Biochemist: The target is an Arc-like DNA binding domain-containing protein from Lactobacillaceae: MAEDKKKFLLRLDQDLYDHLSETAQQKNRSINAHIEHILEESVKGKSFEQRQITGQVVNGKDIDQNTGLVQVRGIYYRYLTSDNSLAEEAAQYAIVDAVGNILTLRKI

The starting nanobody, numbered sequentially along its chain, is: QVQLVESGGGVVQPGRSLRLSCAASGFTAGLDIMGWYRQAPGKQRELVARIILDFGRTNYADSVKGRFTISRDNSKNTMYLQMNSLKPEDTAVYYCAAVSYKSLPNAEIHWGQGTQVTVSS

Predicted structure:
């Protein structure tokens, strides 16, 4: 069975479309291939940022259990613990996954 | 304005069960986290259990893991705490709490009035 791409209708402002069409031509790509490439780079960029934050250690002191937030380098994220335990102020946690603004923390 | 009303507290013997309820009302922006806290005499208020509403993920304090279960009825905006195998050290005032994010890191925490749970023979 062939694995086909998902199809949907995308509506764009004319100025945006014209820009994308110009850059696609410069890159010798169809408009569809160019848009897909840009989206793949955007996803990889998020994955690259996830990889940079994954493996970092947070102190339990930086976790606010009441609000469900953790601060990492001045940025607030929501968090889950990998074992569904409550976060402990005296413990340390490794960031083992990041999806959107949600971090998964594992007690070290 | 979010209002939280707890019910279901009481006096029970060790080994018995209670079910606490928390009815949330007065919200339009939705809730993001709900949880149960308890405060025993002479102790600080502690988080016992919580549920992250958009994922249904639950977290428990080690002291209650395996005995307590938090759950939610989405149709009624009601949260429950099923407390099994109760011990005297579970004696406390139990508080319902809810967190609503407006924009991170701005979070509002709302508290209920508390319901007494006493475990003694």
């Amino acid at each position: 069975m062939a694995e086909d791409k998902k199809k949907f209708l995308l509506r764009l402002d004319q100025d945006l479309y014209d820009h994308l069409s110009e850059t696609a031509q410069q890159k010798n790509r169809s408009i569809n291939a160019h848009i897909e490439h840009i989206l793949e780079e955007s996803v990889k960029g998020k994955s690259f940022e996830q990889r940079q934050i994954t493996g970092q250690v947070v102190n339990g002191k930086d976790i606010d259990q009441n609000t469900g937030l953790v601060q990492v380098r001045g940025i607030y994220y929501r968090y889950l613990t990998s074992d569904n335990s409550l976060a402990e102020e005296a413990a340390q946690y490794a960031i083992v996954d990041a999806v959107g603004n949600i971090l998964t923390l594992r007690k070290i | 304005q979010v209002q939280l009303v707890e019910s279901g507290g009481g006096v029970v013997q060790p080994g018995r069960s209670l079910r606490l309820s928390c009815a949330a009302s007065g919200f339009t922006a939705g809730l993001d986290i709900m949880g149960w806290y308890r405060q025993a005499p002479g102790k600080q208020r502690e988080l016992v259990a919580r549920i992250i509403l958009d994922f249904g993920r639950t977290n428990y304090a080690d002291s209650v893991k395996g005995r307590f279960t938090i759950s939610r009825d989405n149709s009624k905006n009601t949260m429950y705490l099923q407390m099994n195998s109760l011990k005297p050290e579970d004696t406390a005032v139990y508080y319902c709490a809810a967190v609503s994010y407006k924009s991170l890191p701005n979070a509002e925490i709302h508290w209920g009035q508390g319901t007494q749970v006493t475990v003694s023979s």

Structural biologist: Every structure and outcome here is a computed prediction, with no binding measurement behind it.

Biochemist: What does R50T+R57Y do in the first round?

Structural biologist: Predicted affinity falls. In the binder's CDR2, R50 hydrogen-bonds to the target's Y79 and Q65 backbone, while R57 rests on target L80 and bonds to N84 and the T81 backbone. The variant has no reliable pose, and the two mutations can't be separated. The starting design remains the current lead.

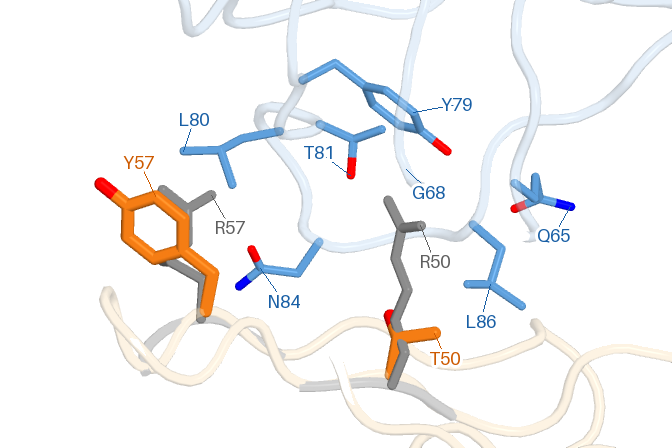
R50T+R57Y is shown near target Q65, Y79, L80 and N84, with old side chains gray, new ones orange and target residues blue. These views use one predicted model apiece and draw its polar contacts as dashes; the discussion ignores those that don't recur across predictions.

Biochemist: And I33M+R50D+R57Y?

Structural biologist: Again predicted affinity falls. I33, in CDR1, only grazes target T67 and G68, but both hydrogen-bonding arginines are replaced too. Their loss is a plausible cause, though the new side chains can't be placed with confidence.

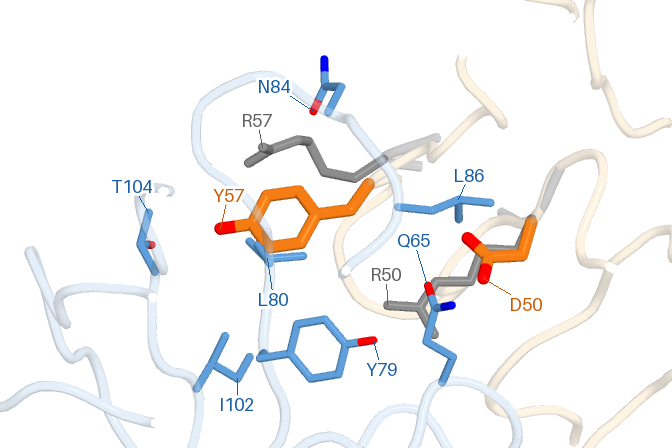
R50D and R57Y are shown near target Q65, Y79, L80 and N84.

Biochemist: What about Y101R+P105S, in CDR3?

Structural biologist: The pair lowers predicted affinity. Y101 lies against target L69 and R78 and hydrogen-bonds to the T67 backbone, while P105 rests on target Y76. No dependable pose emerges, but arginine might be repelled by R78, and serine offers an aromatic ring less nonpolar surface than proline does.

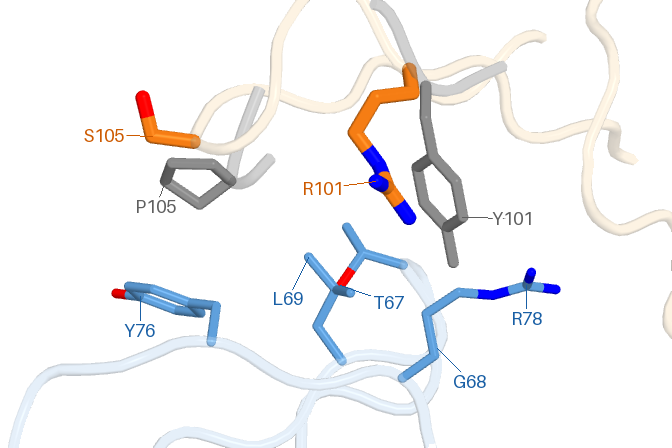
Y101R+P105S is shown with target T67, L69, Y76 and R78.

Biochemist: How does I52N fare?

Structural biologist: Predicted affinity falls. This CDR2 isoleucine sits against target L80, and a polar amide is probably a poorer neighbor for leucine. That is an inference, since the variant's binding geometry is uncertain.

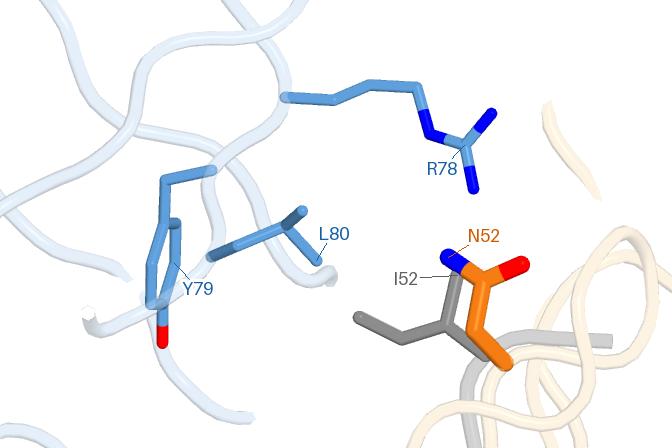
I52N is shown beside target R78, Y79 and L80.

Biochemist: What happens with R57Q?

Structural biologist: Predicted affinity rises, and this becomes the current lead. Glutamine keeps arginine's contact with target L80 and its hydrogen bonds to N84 and the T81 backbone, and also nestles against N84. Elsewhere, binder R50 gains contact with target L86, and binder N59 with target S85. A shorter, neutral side chain seems to make the same bonds with a closer fit.

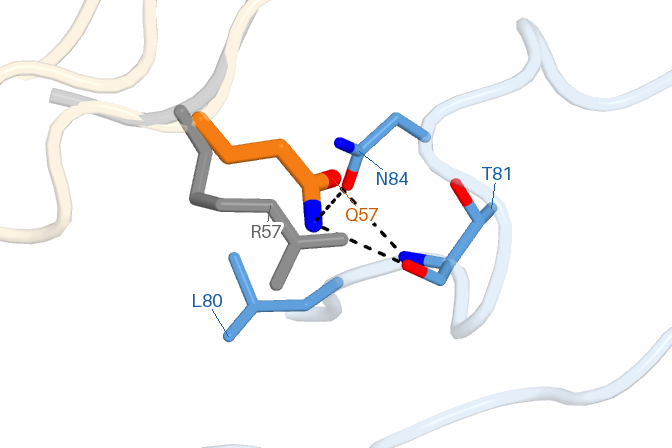
R57Q is shown with target L80, T81 and N84.

Biochemist: On that background, what does Q57L+Y101F give?

Structural biologist: A large fall in predicted affinity, with no trustworthy pose. Leucine lacks the amide for bonding to target T81 and N84, and phenylalanine lacks the hydroxyl that probably bonds to the target's T67 backbone. Either loss could matter.

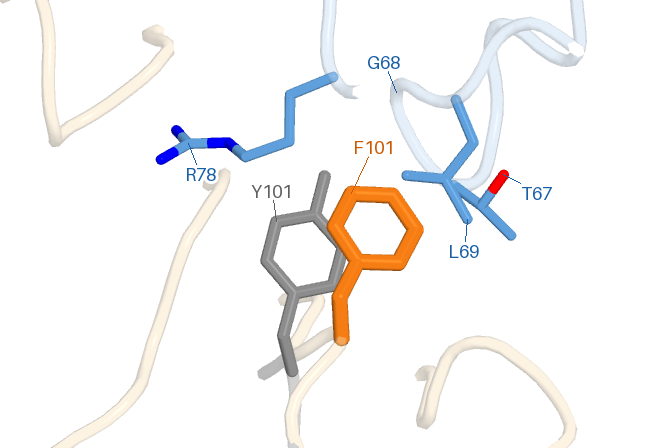
Y101F is shown with target T67, G68, L69 and R78.

Biochemist: And F55L+T58I+A107P?

Structural biologist: Predicted affinity rises sharply, so all three mutations join the current lead. In CDR2, L55 keeps phenylalanine's contacts with target L80 and I102 and adds R78, while position 58 only brushes target N84, before and after. In CDR3, P107 keeps alanine's contact with target T67 and also reaches L69.

Some packing is lost: binder R50, I52 and N59 ease away from target L86, L80 and S85, respectively. Leucine may fit its patch better and proline may steady the loop, but no single mutation can take the credit.

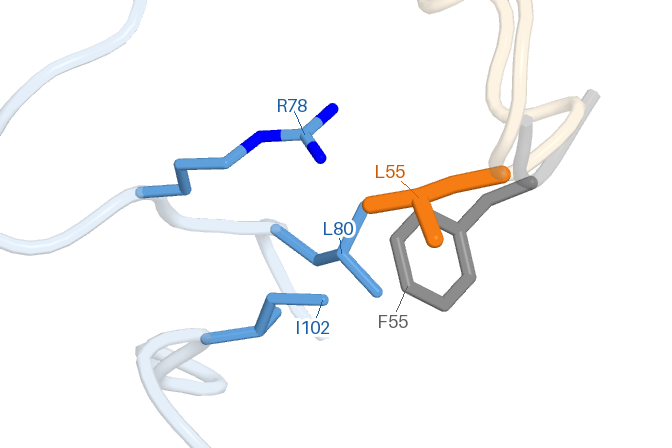
F55L is shown against target R78, L80 and I102.

Biochemist: What comes of R50V+I52W?

Structural biologist: Predicted affinity falls steeply. Valine can't reproduce R50's hydrogen bonds to target Q65 and Y79. I52 now only skims target R78, Y79 and L80, yet tryptophan may be too bulky there. Without a credible pose, both explanations are tentative.

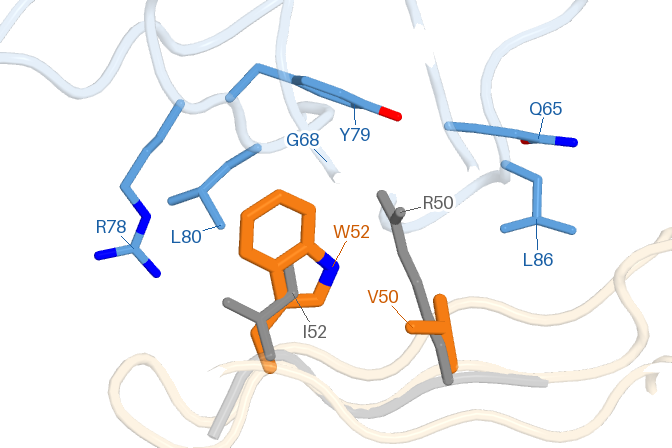
R50V+I52W is shown near target Q65, R78, Y79 and L80.

Biochemist: How about G30D+D32K, in CDR1?

Structural biologist: This round raises predicted affinity, and the pair is carried forward. Position 30 has no stable target contact before or after, and position 32 goes from none to a light touch on target R78. The contacts don't explain the gain.

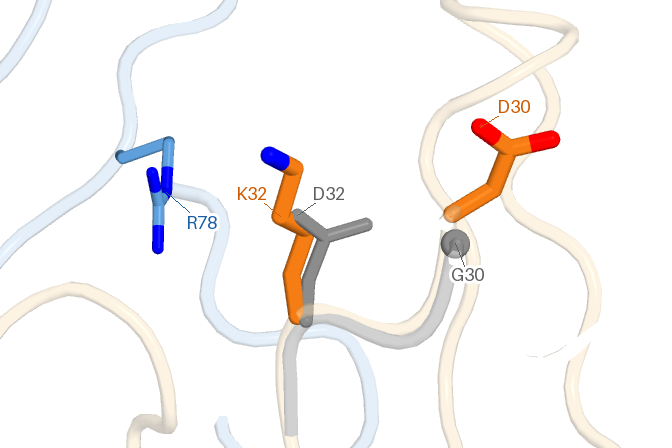
G30D+D32K is shown with target R78.

Biochemist: What does Q57R do?

Structural biologist: Predicted affinity falls. Arginine still touches target L80 and bonds to T81 and N84, but loses glutamine's packing against N84. Binder L55 also loses contact with target R78, and binder V99 with target T67. The swap favors glutamine in both directions, so Q57 stays.

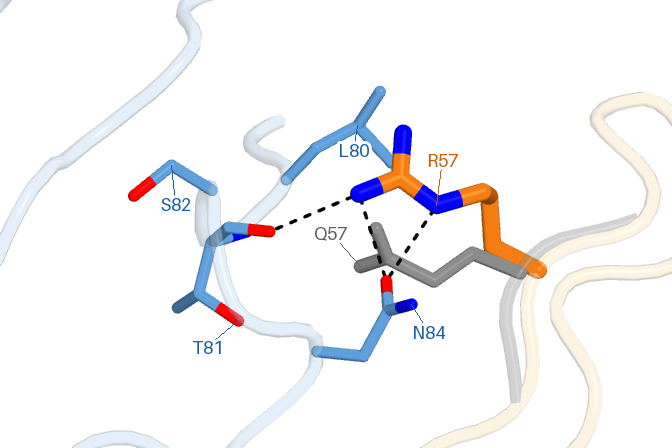
Q57R is shown with target L80, T81, S82 and N84.

Biochemist: And R50L on its own?

Structural biologist: There is a large fall in predicted affinity, and no convincing pose. This round isolates position 50. Leucine is shorter than arginine and has no side-chain donors, so losing the hydrogen bonds to the target's Y79 and Q65 backbone is the likely cause.

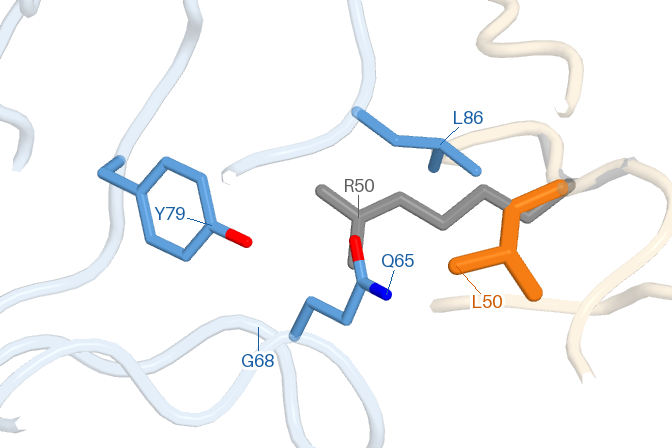
R50L is shown near target Q65, G68, Y79 and L86.

Biochemist: What about R50W+I58T+I109Q?

Structural biologist: Predicted affinity falls a long way, and the complex can't be modelled reliably. Besides replacing R50, this reverts position 58, at the fringe of target N84, and makes CDR3's I109 polar where it lies against target N66 and T67. Losing the arginine might be enough, so we learn little about the other two.

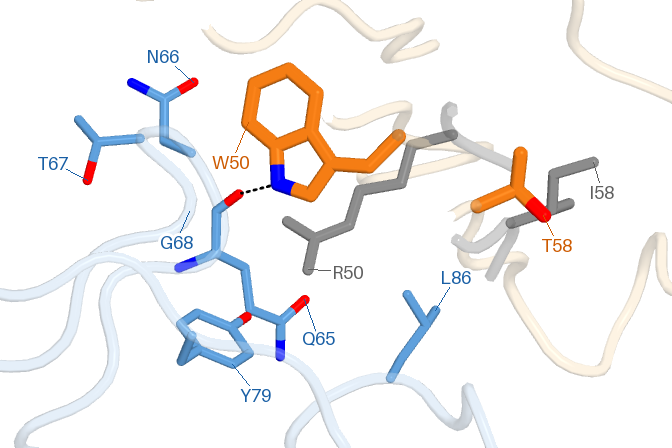
R50W and I58T are shown with target Q65, N66, T67 and Y79.

Biochemist: How does Y101I turn out?

Structural biologist: It sharply lowers predicted affinity. In the current lead, Y101 hydrogen-bonds to the backbone of target T67 and G68 and lies against L69 and R78. Isoleucine scarcely reaches T67 and L69, and binder L47 and L55 lose their contacts with target Q65 and R78, respectively. The site appears to need tyrosine's broad ring and polar tip.

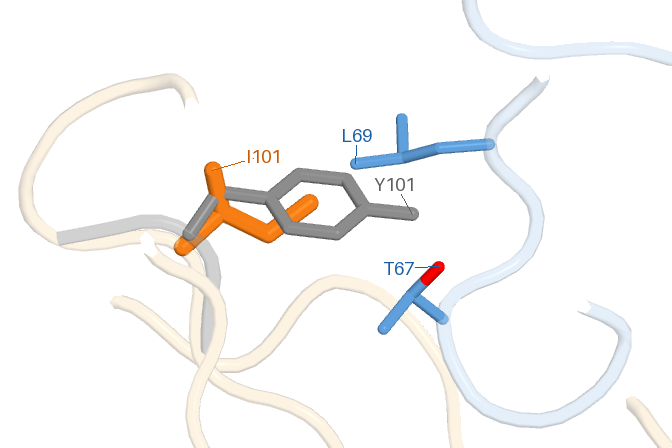
Y101I is shown with target T67 and L69.

Biochemist: And I52W+N59Y?

Structural biologist: Predicted affinity falls heavily. W52 does settle on target L80, and binder I58 and L104 gain contacts with target N84 and L69. But Y59, though still against target L86, loses asparagine's hydrogen bond to the N84 backbone. Binder R50 loses its bond to target Y79, and framework residues Y37 and L47 lose packing on target N66 and Q65. The two large rings may make local contacts at the cost of the wider fit.

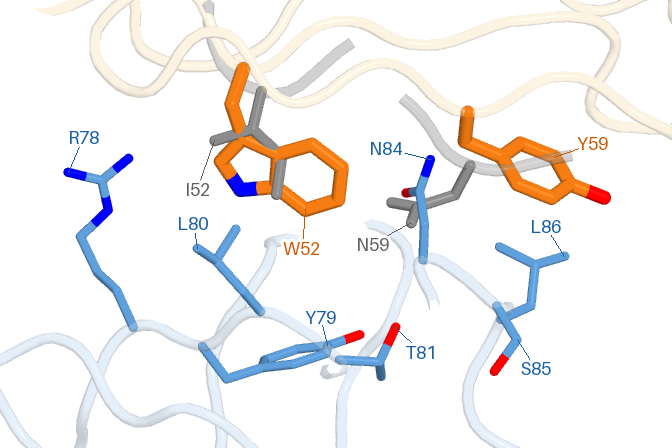
I52W+N59Y is shown with target Y79, L80, N84 and L86.

Biochemist: What is the result for R50K+I52T+L55F?

Structural biologist: A steep fall in predicted affinity, with the pose unresolved. Lysine keeps the charge but lacks arginine's branched head, which may be needed to bridge target Q65 and Y79. However, position 52 also turns polar near target L80, and the leucine touching target R78, L80 and I102 is replaced, so lysine can't be singled out.

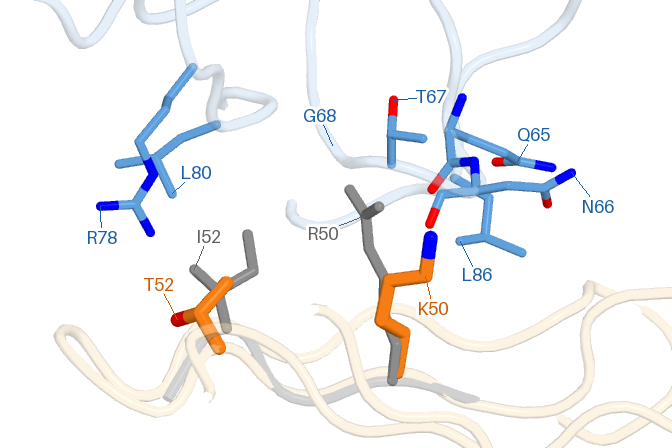
R50K and I52T are shown near target Q65, R78, L80 and L86.

Biochemist: What does N59Q do?

Structural biologist: Predicted affinity falls. In CDR2, the longer glutamine lies along target N84, S85 and L86, and binder Y60 gains a backbone-to-backbone hydrogen bond with N84. But position 59's own bond to the N84 backbone disappears, suggesting that asparagine's shorter reach places the amide better.

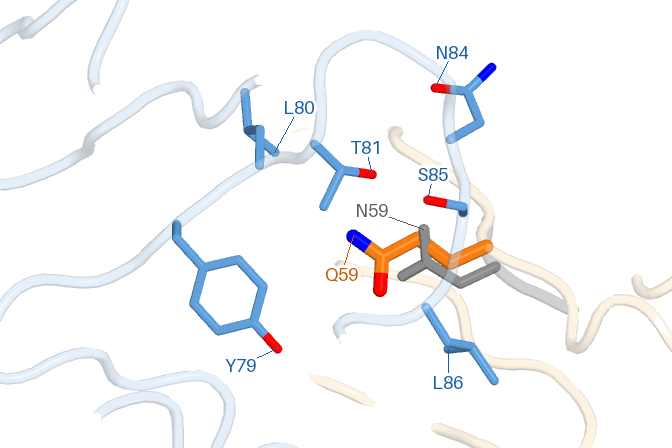
N59Q is shown with target N84, S85 and L86.

Biochemist: And R50Q+N59I?

Structural biologist: Predicted affinity falls greatly, leaving no clear pose. Glutamine may be too short to bridge target Q65 and Y79, and isoleucine's side chain can't hydrogen-bond to the target's N84 backbone. The current lead stands.

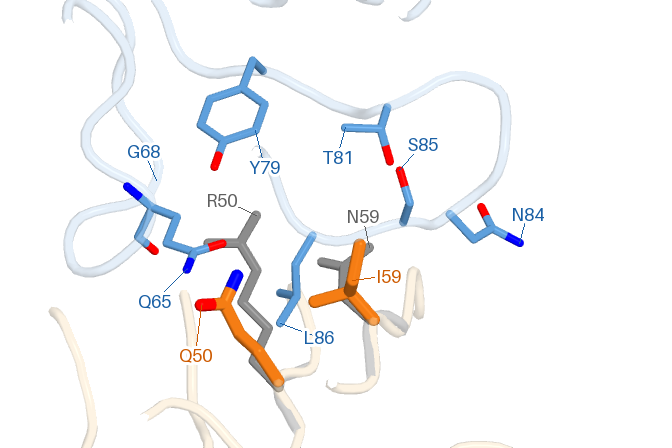
R50Q+N59I is shown near target Q65, Y79, N84 and L86.

Biochemist: Which design comes out best overall?

Structural biologist: The one carrying G30D+D32K+F55L+R57Q+T58I+A107P, with a confidently modelled interface and predicted affinity far above the start: QVQLVESGGGVVQPGRSLRLSCAASGFTADLKIMGWYRQAPGKQRELVARIILDLGQINYADSVKGRFTISRDNSKNTMYLQMNSLKPEDTAVYYCAAVSYKSLPNPEIHWGQGTQVTVSS

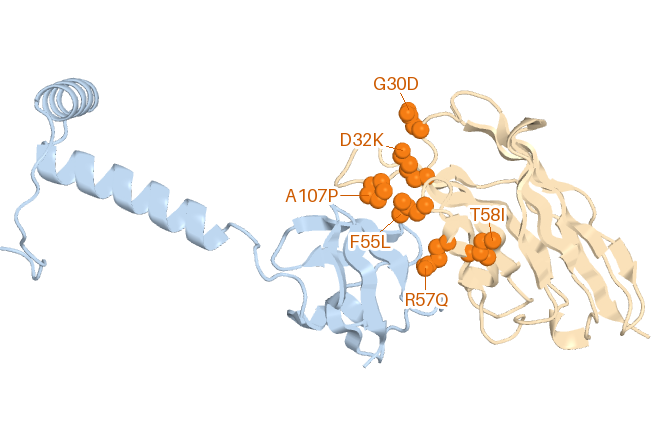
The whole final complex is shown with the target pale blue, the binder pale orange and side chains that differ from the start as orange spheres.

Biochemist: So what does this target want from a binder?

Structural biologist: The predictions favor well-placed hydrogen bonds, often to the target's backbone, with snug packing around them. The clearest anchors are arginine at binder position 50, bridging target Q65 and Y79, and tyrosine at 101, bonding to target T67 and G68 while lying against L69 and R78. Around target N84, they favor amides of particular lengths: glutamine at 57 and asparagine at 59.

Moderately sized nonpolar side chains appear to suit the target's strands, with binder I52 and L55 near target L80, binder P105 on target Y76, and binder P107 on target L69. Binder Y37, L47, V99 and I109 cover the target's Q65 to T67 loop, and binder D54 forms a salt bridge with target R78. Of these, only I52 is probed alone, and the CDR1 mutations are favored only as a pair.

The predictions argue against replacing R50 or Y101, putting asparagine at 52, lengthening the side chains at 57 or 59, or placing large aromatics at 52 and 59 together. Extra contacts tend not to raise predicted affinity when they cost an existing hydrogen bond.